The target was a response regulator receiver domain-containing protein.

Target sequence: MSKQVLIVDDSRVSRMLARAYLEESRPDWQFFEASCGEDAIALVQKEAIELVTLDVNMPGMSGLAAGEQILRLRPKAQVVVLSANVQSSVRQRAESLGMQFLQKPITESTIARLLELVEGT

Starting binder sequence: LIPEYQRDIVKYKRDIEMSKVQLVGAKRRLRELEEAGAPEAAIDHEREIVTIVEGLIPQYKMALRLAKEMLALARAAQ

Modelled complex:
């Protein structure tokens, strides 16, 4: 089933790579991109975004703060935090705020886990 | 787009170096836990960290390579 997906990361290359992995697995999905939390929030207000992938560490508004606001605006959206941080406190905080967490590096298995989380329920 | 790719190059070079340092530390902590006879759960947790960081380094190297390629393409298109 097609989904409207927003990829949020301050690195253009990071967004390109994440998008490429997702497009390979789900070529029927539509992708939007934002380079900061503020632009992500603006896009969520304009587009019917169903899935958001967020990098935690961005300049300005943190990915967790952005994700929390996105969920307030779109309570039915799924927000998945992608983080290279190995500390369990980042996962715990994301989950306590209603977000799902996936550990970088992004691999085929990471994408499989994301698809299970998004499509499995 | 040229400034974005330049920032990405700087970012990924730093990420690689930071991850190499992190890997050395994680491997040392794992050895210390093993030598101390720590609980298996603590040892397994540290092994997982080593595995994660070992996976990050090649991904950052691939991202750096892509950023350099995209910068070269953007410059050629000027």
């Amino acid at each position: 089933m097609s989904k409207q997906v927003l990829i949020v990361d301050d690195s253009r290359v990071s967004r390109m790579l994440a998008r490429a992995y997702l497009e390979e697995s789900r070529p029927d999905w539509q992708f939007f991109e934002a380079s900061c939390g503020e632009d992500a929030i603006a896009l969520v207000q304009k587009e019917a975004i169903e899935l958001v992938t967020l990098d935690v560490n961005m300049p300005g508004m943190s990915g967790l703060a952005a994700g929390e606001q996105i969920l307030r605006l779109r309570p039915k959206a799924q927000v998945v935090v992608l983080s290279a941080n190995v500390q369990s406190s980042v996962r715990q905080r994301a989950e306590s705020l209603g977000m799902q967490f996936l550990q970088k590096p992004i691999t085929e298995s990471t994408i499989a886990r994301l698809l299970e989380l998004v499509e499995g329920t | 787009l040229i400034p974005e790719y330049q920032r990405d190059i700087v970012k990924y070079k730093r990420d690689i170096e930071m991850s190499k340092v992190q890997l050395v530390g994680a491997k040392r902590r794992l050895r210390e836990l093993e030598e101390a006879g720590a609980p298996e759960a603590a040892i397994d947790h540290e092994r997982e960290i080593v595995t994660i960081v070992e996976g990050l380094i090649p991904q950052y190297k691939m991202a750096l390579r892509l950023a350099k390629e995209m910068l070269a393409l953007a410059r050629a298109a000027q």

All structures and binding effects here were computed, not measured.

On the first prediction, Tyr60→Gly/Met62→Trp made binding far weaker than in the starting binder, which served as the reference. In the binder's second helix, Tyr60 had grazed target Ala84 and Met62 had rested against target Leu17. The design found no reliable pose. Glycine may have loosened the helix, or tryptophan may have been too bulky.

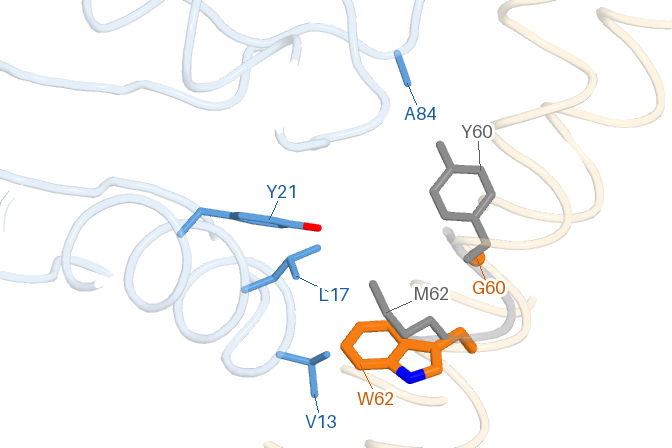
Tyr60→Gly/Met62→Trp, with old side chains in gray, new ones in orange, and target Val13, Leu17, Tyr21 and Ala84 in blue. Here and below, any dashes link polar atoms that lie close in one sampled model; the text goes by what most predictions agree on, which may be fewer bonds.

In the model, Leu56→Phe/Gln59→Asp appeared to leave the binder worse at binding. Leu56, in the second helix, had lain against target Ala84, Lys104 and Pro105. Phenylalanine instead met Val86, Gln103 and Pro105, while binder Ile49 and Ile52 lost their contacts, perhaps displaced by the ring. Asp59 also lacked the glutamine's hydrogen bond to the backbone of target Ile106.

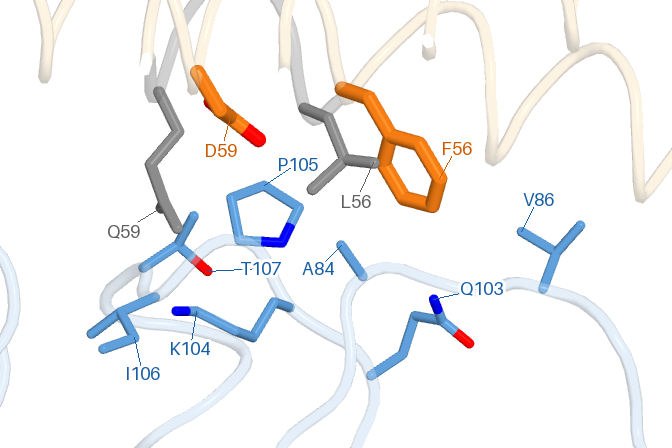
Leu56→Phe/Gln59→Asp with target Ala84, Val86 and Gln103 through Thr107.

Modelled binding after Glu4→Asp/Glu69→Arg moved neither up nor down appreciably, and the reference stayed. In the first helix, Asp4 kept the glutamate's salt bridge to target Arg12. Binder position 69 had no lasting target contact with either charge.

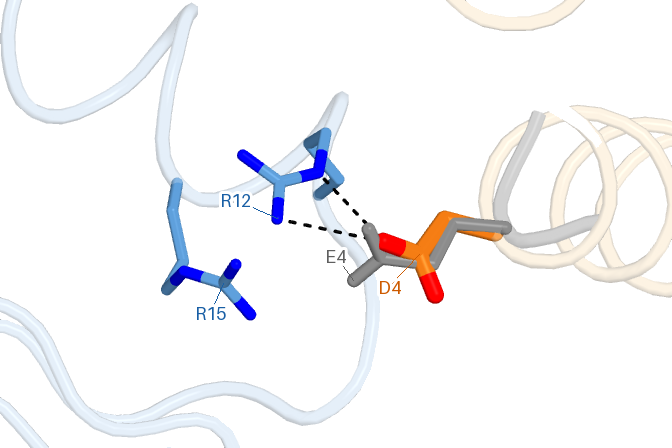
Glu4→Asp with target Arg12 and Arg15.

The binder with Lys11→Leu/Leu56→Asp was predicted to fall far short of the reference. Lys11, in the first helix, had touched target Ser11, and the new design could not be placed with confidence. Putting a charge where leucine had covered target Ala84 and Pro105 was plausibly costly, though losing the lysine may also have mattered.

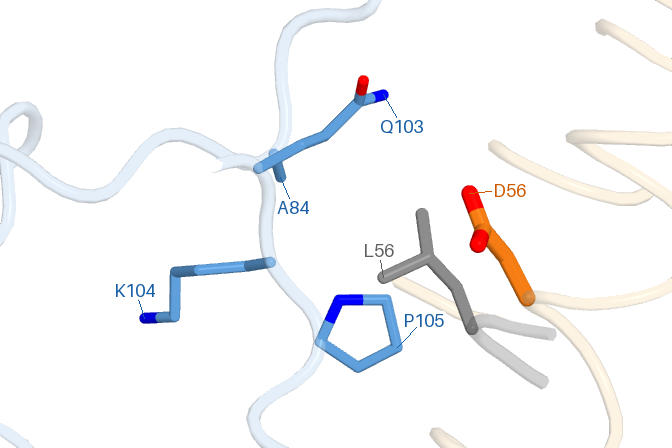
Leu56→Asp with target Ala84, Gln103, Lys104 and Pro105.

For Gly55→Ala/Ala67→Phe, the predicted outcome was a large loss of affinity. These small second-helix residues had only brushed target Pro105 and Val13, respectively. No dependable pose emerged, possibly because the ring had too little room beside Val13.

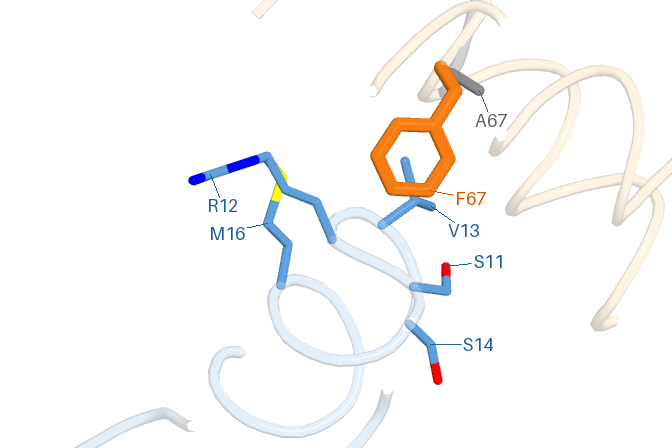
Ala67→Phe, laid onto the earlier design's pose, with target Ser11 through Ser14 and Met16.

Carrying Tyr5→Phe/Lys11→Ala, the binder was expected to attach far less firmly. Tyr5, in the first helix, had leaned on target Arg12 and Val13, and Lys11 on target Ser11. Removing the tyrosine hydroxyl and most of the lysine side chain left no convincing pose, and the two effects could not be separated.

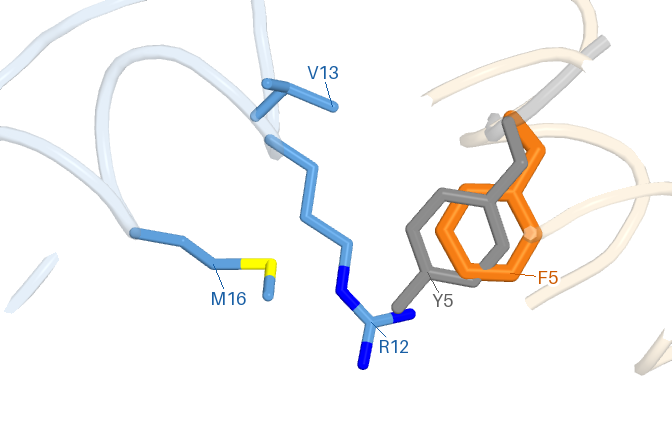
Tyr5→Phe with target Arg12, Val13 and Met16.

As predicted here, Lys11→Thr/Leu56→Trp made binding much weaker. Thr11 no longer reached target Ser11. Trp56 hydrogen-bonded to the backbone of target Lys104 and spread onto Val86 and Gln103, but binder Ile49 and Ile52 came away from that patch. As with phenylalanine, a large ring seemed to compete with its neighbours.

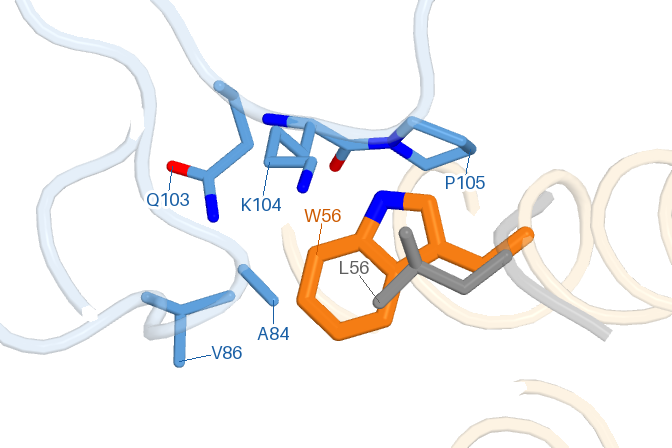
Leu56→Trp with target Ala84, Val86 and Gln103 through Pro105.

In the model, Glu4→Asp alone appeared to leave binding no better or worse. The shorter acid still lay against target Arg12 and formed the salt bridge, suggesting that either length suited this contact. The swap was not kept.

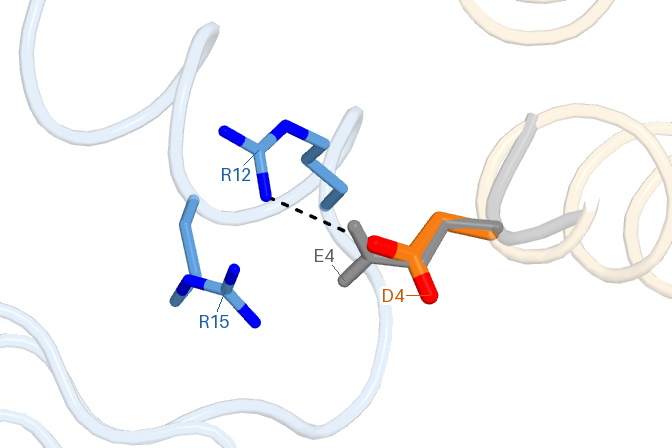
Glu4→Asp beside target Arg12 and Arg15.

Per the model, binding after Tyr5→Glu moved sharply downward. The ring that had covered target Arg12 and Val13 was gone, and no trustworthy pose remained. An acid might seem a good partner for arginine, but it apparently could not replace the tyrosine's broad packing surface.

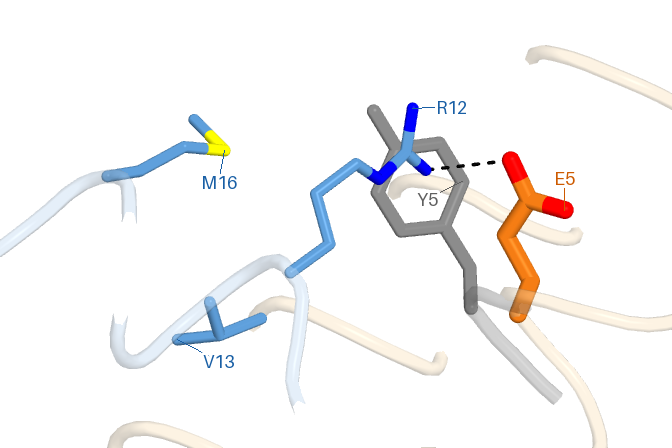
Tyr5→Glu with target Arg12, Val13 and Met16.

The binder with Gly55→Met roughly matched the reference in predicted affinity. Methionine settled against target Pro105, which glycine had hardly reached. The position evidently had room for a flexible side chain, but the contact brought no clear benefit and the swap was dropped.

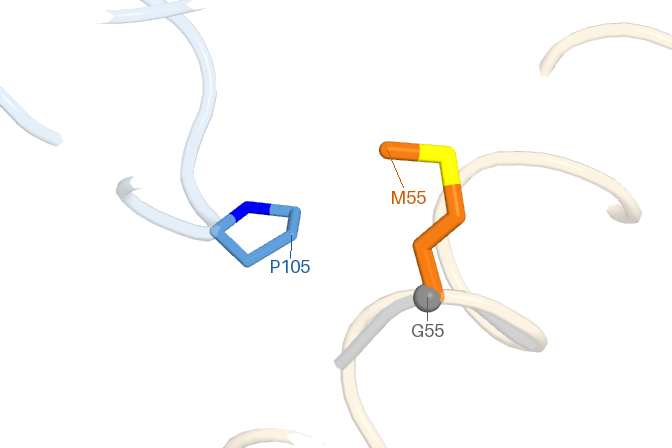
Gly55→Met with target Pro105.

Next came Ala63→Glu/Leu66→Lys, with a large predicted loss of affinity. In the second helix, Leu66 had covered target Val13 and Leu17, and Ala63 had skimmed them. Neither new residue held a contact, and the binder adopted a different pose. This nonpolar patch was probably a poor home for charges.

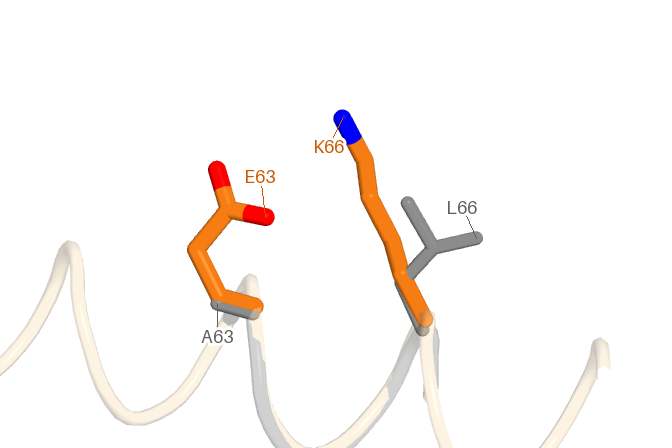
Ala63→Glu/Leu66→Lys, with the old binder laid onto the new pose and no target residue close enough to draw.

With Asp15→Leu/Met18→Ala, the binder was expected to attach more firmly, and this design became the reference. Neither first-helix position held a target contact before or after. Elsewhere, binder Lys11 gained salt bridges to target Asp9 and Asp10, and binder Tyr12 gained packing against target Ser11. Removing Asp15, a helical turn from Lys11, may have freed the lysine to pair with the target's acids, but neither swap was tested alone.

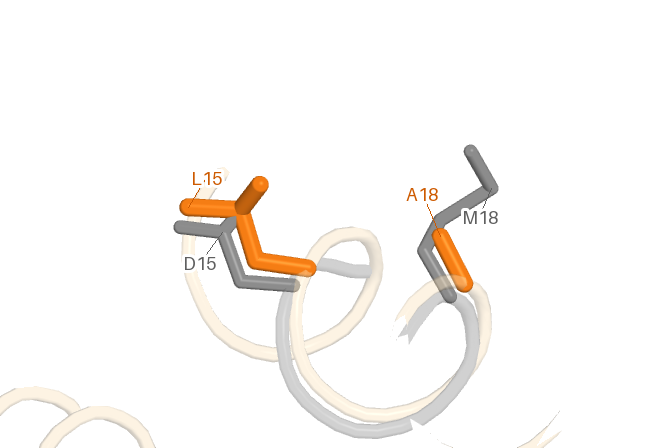
Asp15→Leu/Met18→Ala, with no target residue close enough to draw.

On the next prediction, Glu4→Val/Ile52→His made binding weaker than in the new reference. Val4 still touched target Arg12 but gave up the glutamate's salt bridges to Arg12 and Arg15. In the second helix, His52 kept the isoleucine's contacts with target Val86 and Gln103 and added hydrogen bonds to the backbone of Ala84 and Lys104. The lost charge pairing may have outweighed those additions.

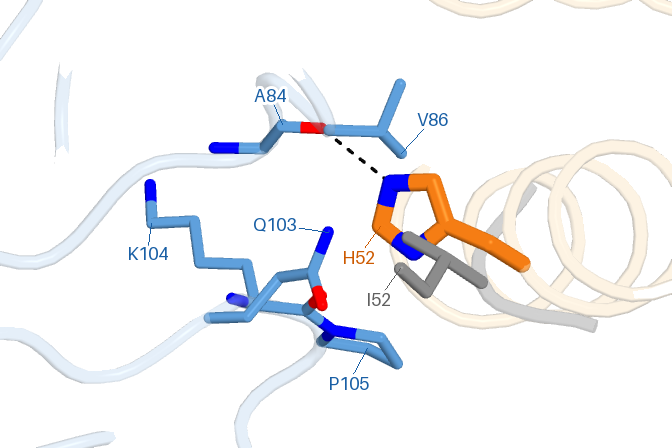
Ile52→His with target Ala84, Val86 and Gln103 through Pro105.

As modelled, Glu4→Arg/Tyr12→Asn left the binder far worse at binding. Tyr12, in the first helix, had hydrogen-bonded to target Ser11 and lain against Val13. Neither replacement kept a stable contact, the pose shifted, and binder Tyr5 lost its packing and Asp8 its hydrogen bond to target Ser11. Repulsion between Arg4 and the target's Arg12 and Arg15 may have compounded the loss of the ring.

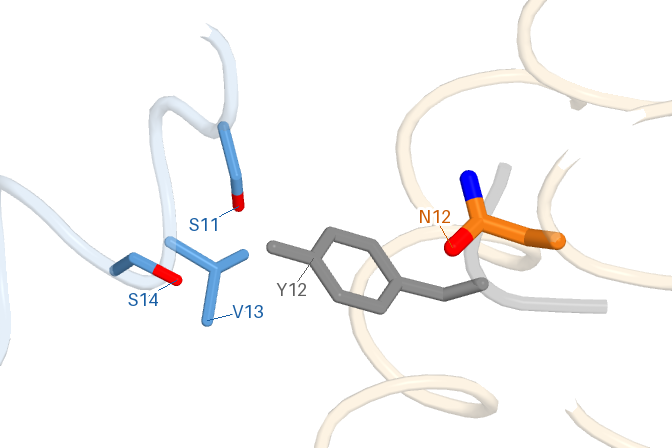
Tyr12→Asn with target Ser11, Val13 and Ser14.

Relative to the reference, computed binding after Ile52→Gln/Ala63→Thr moved downward. Gln52 retained the contacts with target Val86 and Gln103 and hydrogen-bonded to the Lys104 backbone, while Thr63 met target Val13 and Leu17 more fully than alanine had. However, binder Tyr12 lost its bond to target Ser11 and its contact with Val13. That disturbance, or the cost of burying polar groups, could have explained the decline.

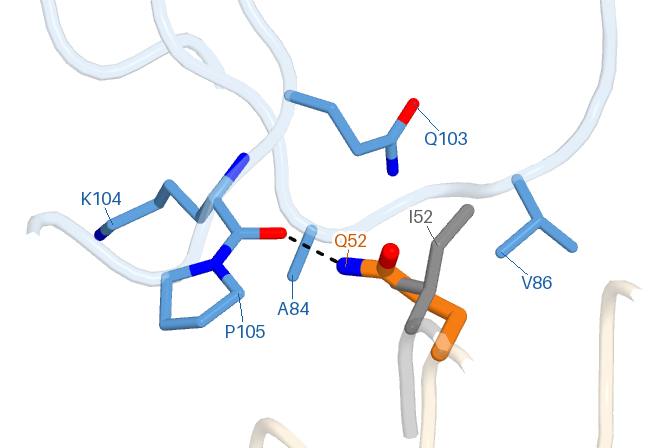
Ile52→Gln with target Ala84, Val86 and Gln103 through Pro105.

The design with Tyr12→Val/Val53→Ile was predicted to underperform the reference by a wide margin. Val12 lost the tyrosine's hold on target Ser11 and Val13, and Ile53 made no lasting contact where valine had grazed target Val86. Salt bridges from binder Glu4 to target Arg15 and from binder Lys11 to target Asp9 also disappeared. The missing ring seemed the likelier cause, though it was not isolated.

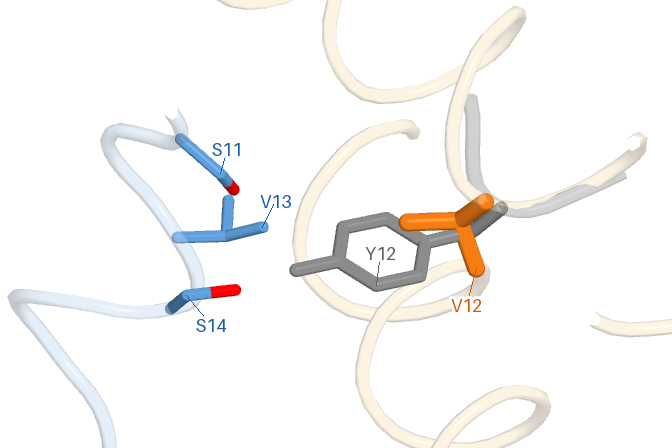
Tyr12→Val with target Ser11, Val13 and Ser14.

For Ala63→Leu, the predicted outcome was a gain of affinity, and the swap joined the reference. Leucine pressed against target Val13 and Leu17, which alanine had scarcely reached. Binder Gln59 and Met62 also picked up contact with target Leu17, while binder Leu66 lost it. The larger, wholly nonpolar side chain probably filled spare room over this patch without burying a polar group, as threonine would have.

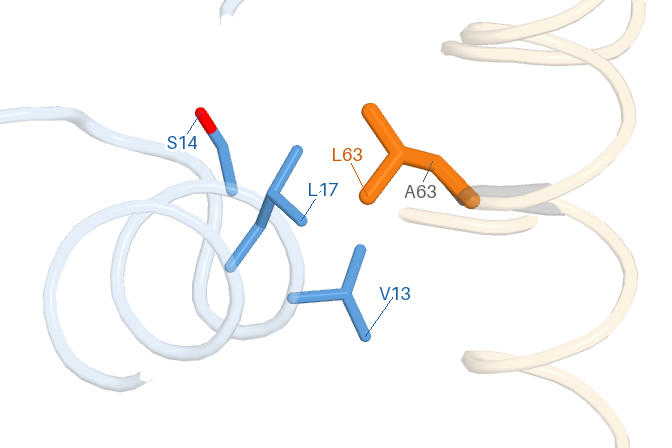
Ala63→Leu with target Val13, Ser14 and Leu17.

Carrying Tyr12→Phe, the binder was expected to attach about as firmly as the reference, which kept its tyrosine. Phenylalanine gave up the hydrogen bond to target Ser11 but still lay against Ser11 and Val13. The ring therefore seemed to matter more than the hydroxyl.

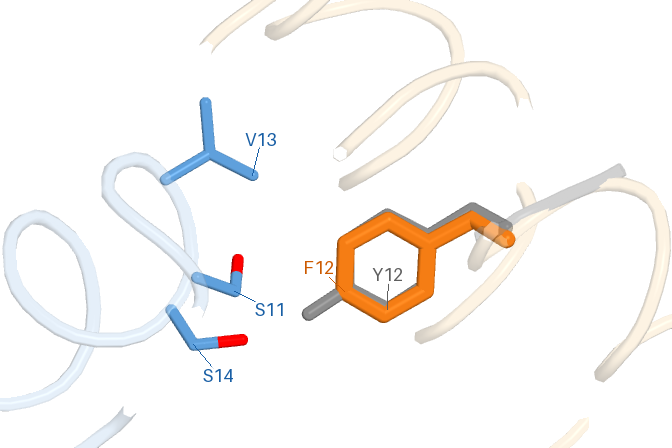
Tyr12→Phe with target Ser11, Val13 and Ser14.

According to the prediction, Tyr5→Asp/Leu56→Trp made binding weaker. Asp5 traded the tyrosine's packing on target Arg12 and Val13 for a salt bridge to Arg12, while binder Leu1 lost its contact with that arginine and Glu4 its salt bridge to it. Trp56 again reached target Val86 and bonded to the Lys104 backbone. The new acid may simply have competed with binder Glu4, although either swap could have contributed.

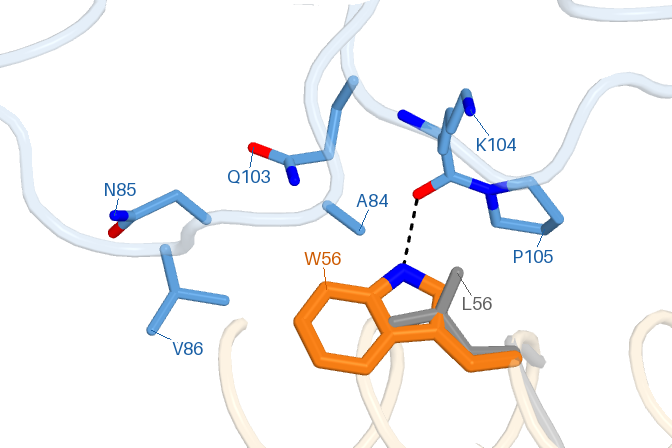
Leu56→Trp with target Ala84 through Val86 and Gln103 through Pro105.

The best design overall carried Asp15→Leu/Met18→Ala/Ala63→Leu. It had a confidently modelled interface and was predicted to bind far better than the starting binder.

Final binder sequence: LIPEYQRDIVKYKRLIEASKVQLVGAKRRLRELEEAGAPEAAIDHEREIVTIVEGLIPQYKMLLRLAKEMLALARAAQ

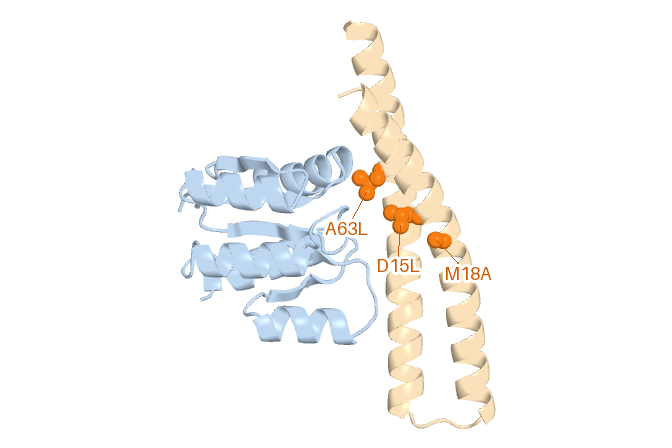
The final complex, with the target in pale blue, the binder in pale orange and the Asp15→Leu/Met18→Ala/Ala63→Leu side chains as orange spheres.

On the binder's first helix, the predictions favored an acid at position 4 facing target Arg12 and Arg15, tyrosine at 5 and an aromatic ring at 12 around target Val13, and lysine at 11 near target Asp10. Binder Asp8, never varied, hydrogen-bonded to target Ser11 and the backbone of Arg12 and Val13. Leucine at 15 and alanine at 18 helped as a pair, apparently indirectly.

On the second helix, they favored nonpolar side chains of moderate size: Ile49 and Ile52 against target Val86, Leu56 against target Ala84, Lys104 and Pro105, and Leu63, flanked by Met62 and Leu66, over target Val13 and Leu17. Binder Gln59 added a hydrogen bond to the backbone of target Ile106.

Mostly on the evidence of paired swaps, the predictions argued against charges at binder positions 56, 63 and 66, large rings at 56, 62 and 67, polar residues at 52, acids at 5 and small residues at 12. Extra hydrogen bonds or salt bridges did not improve predicted binding in designs that gave up established packing or charge pairs.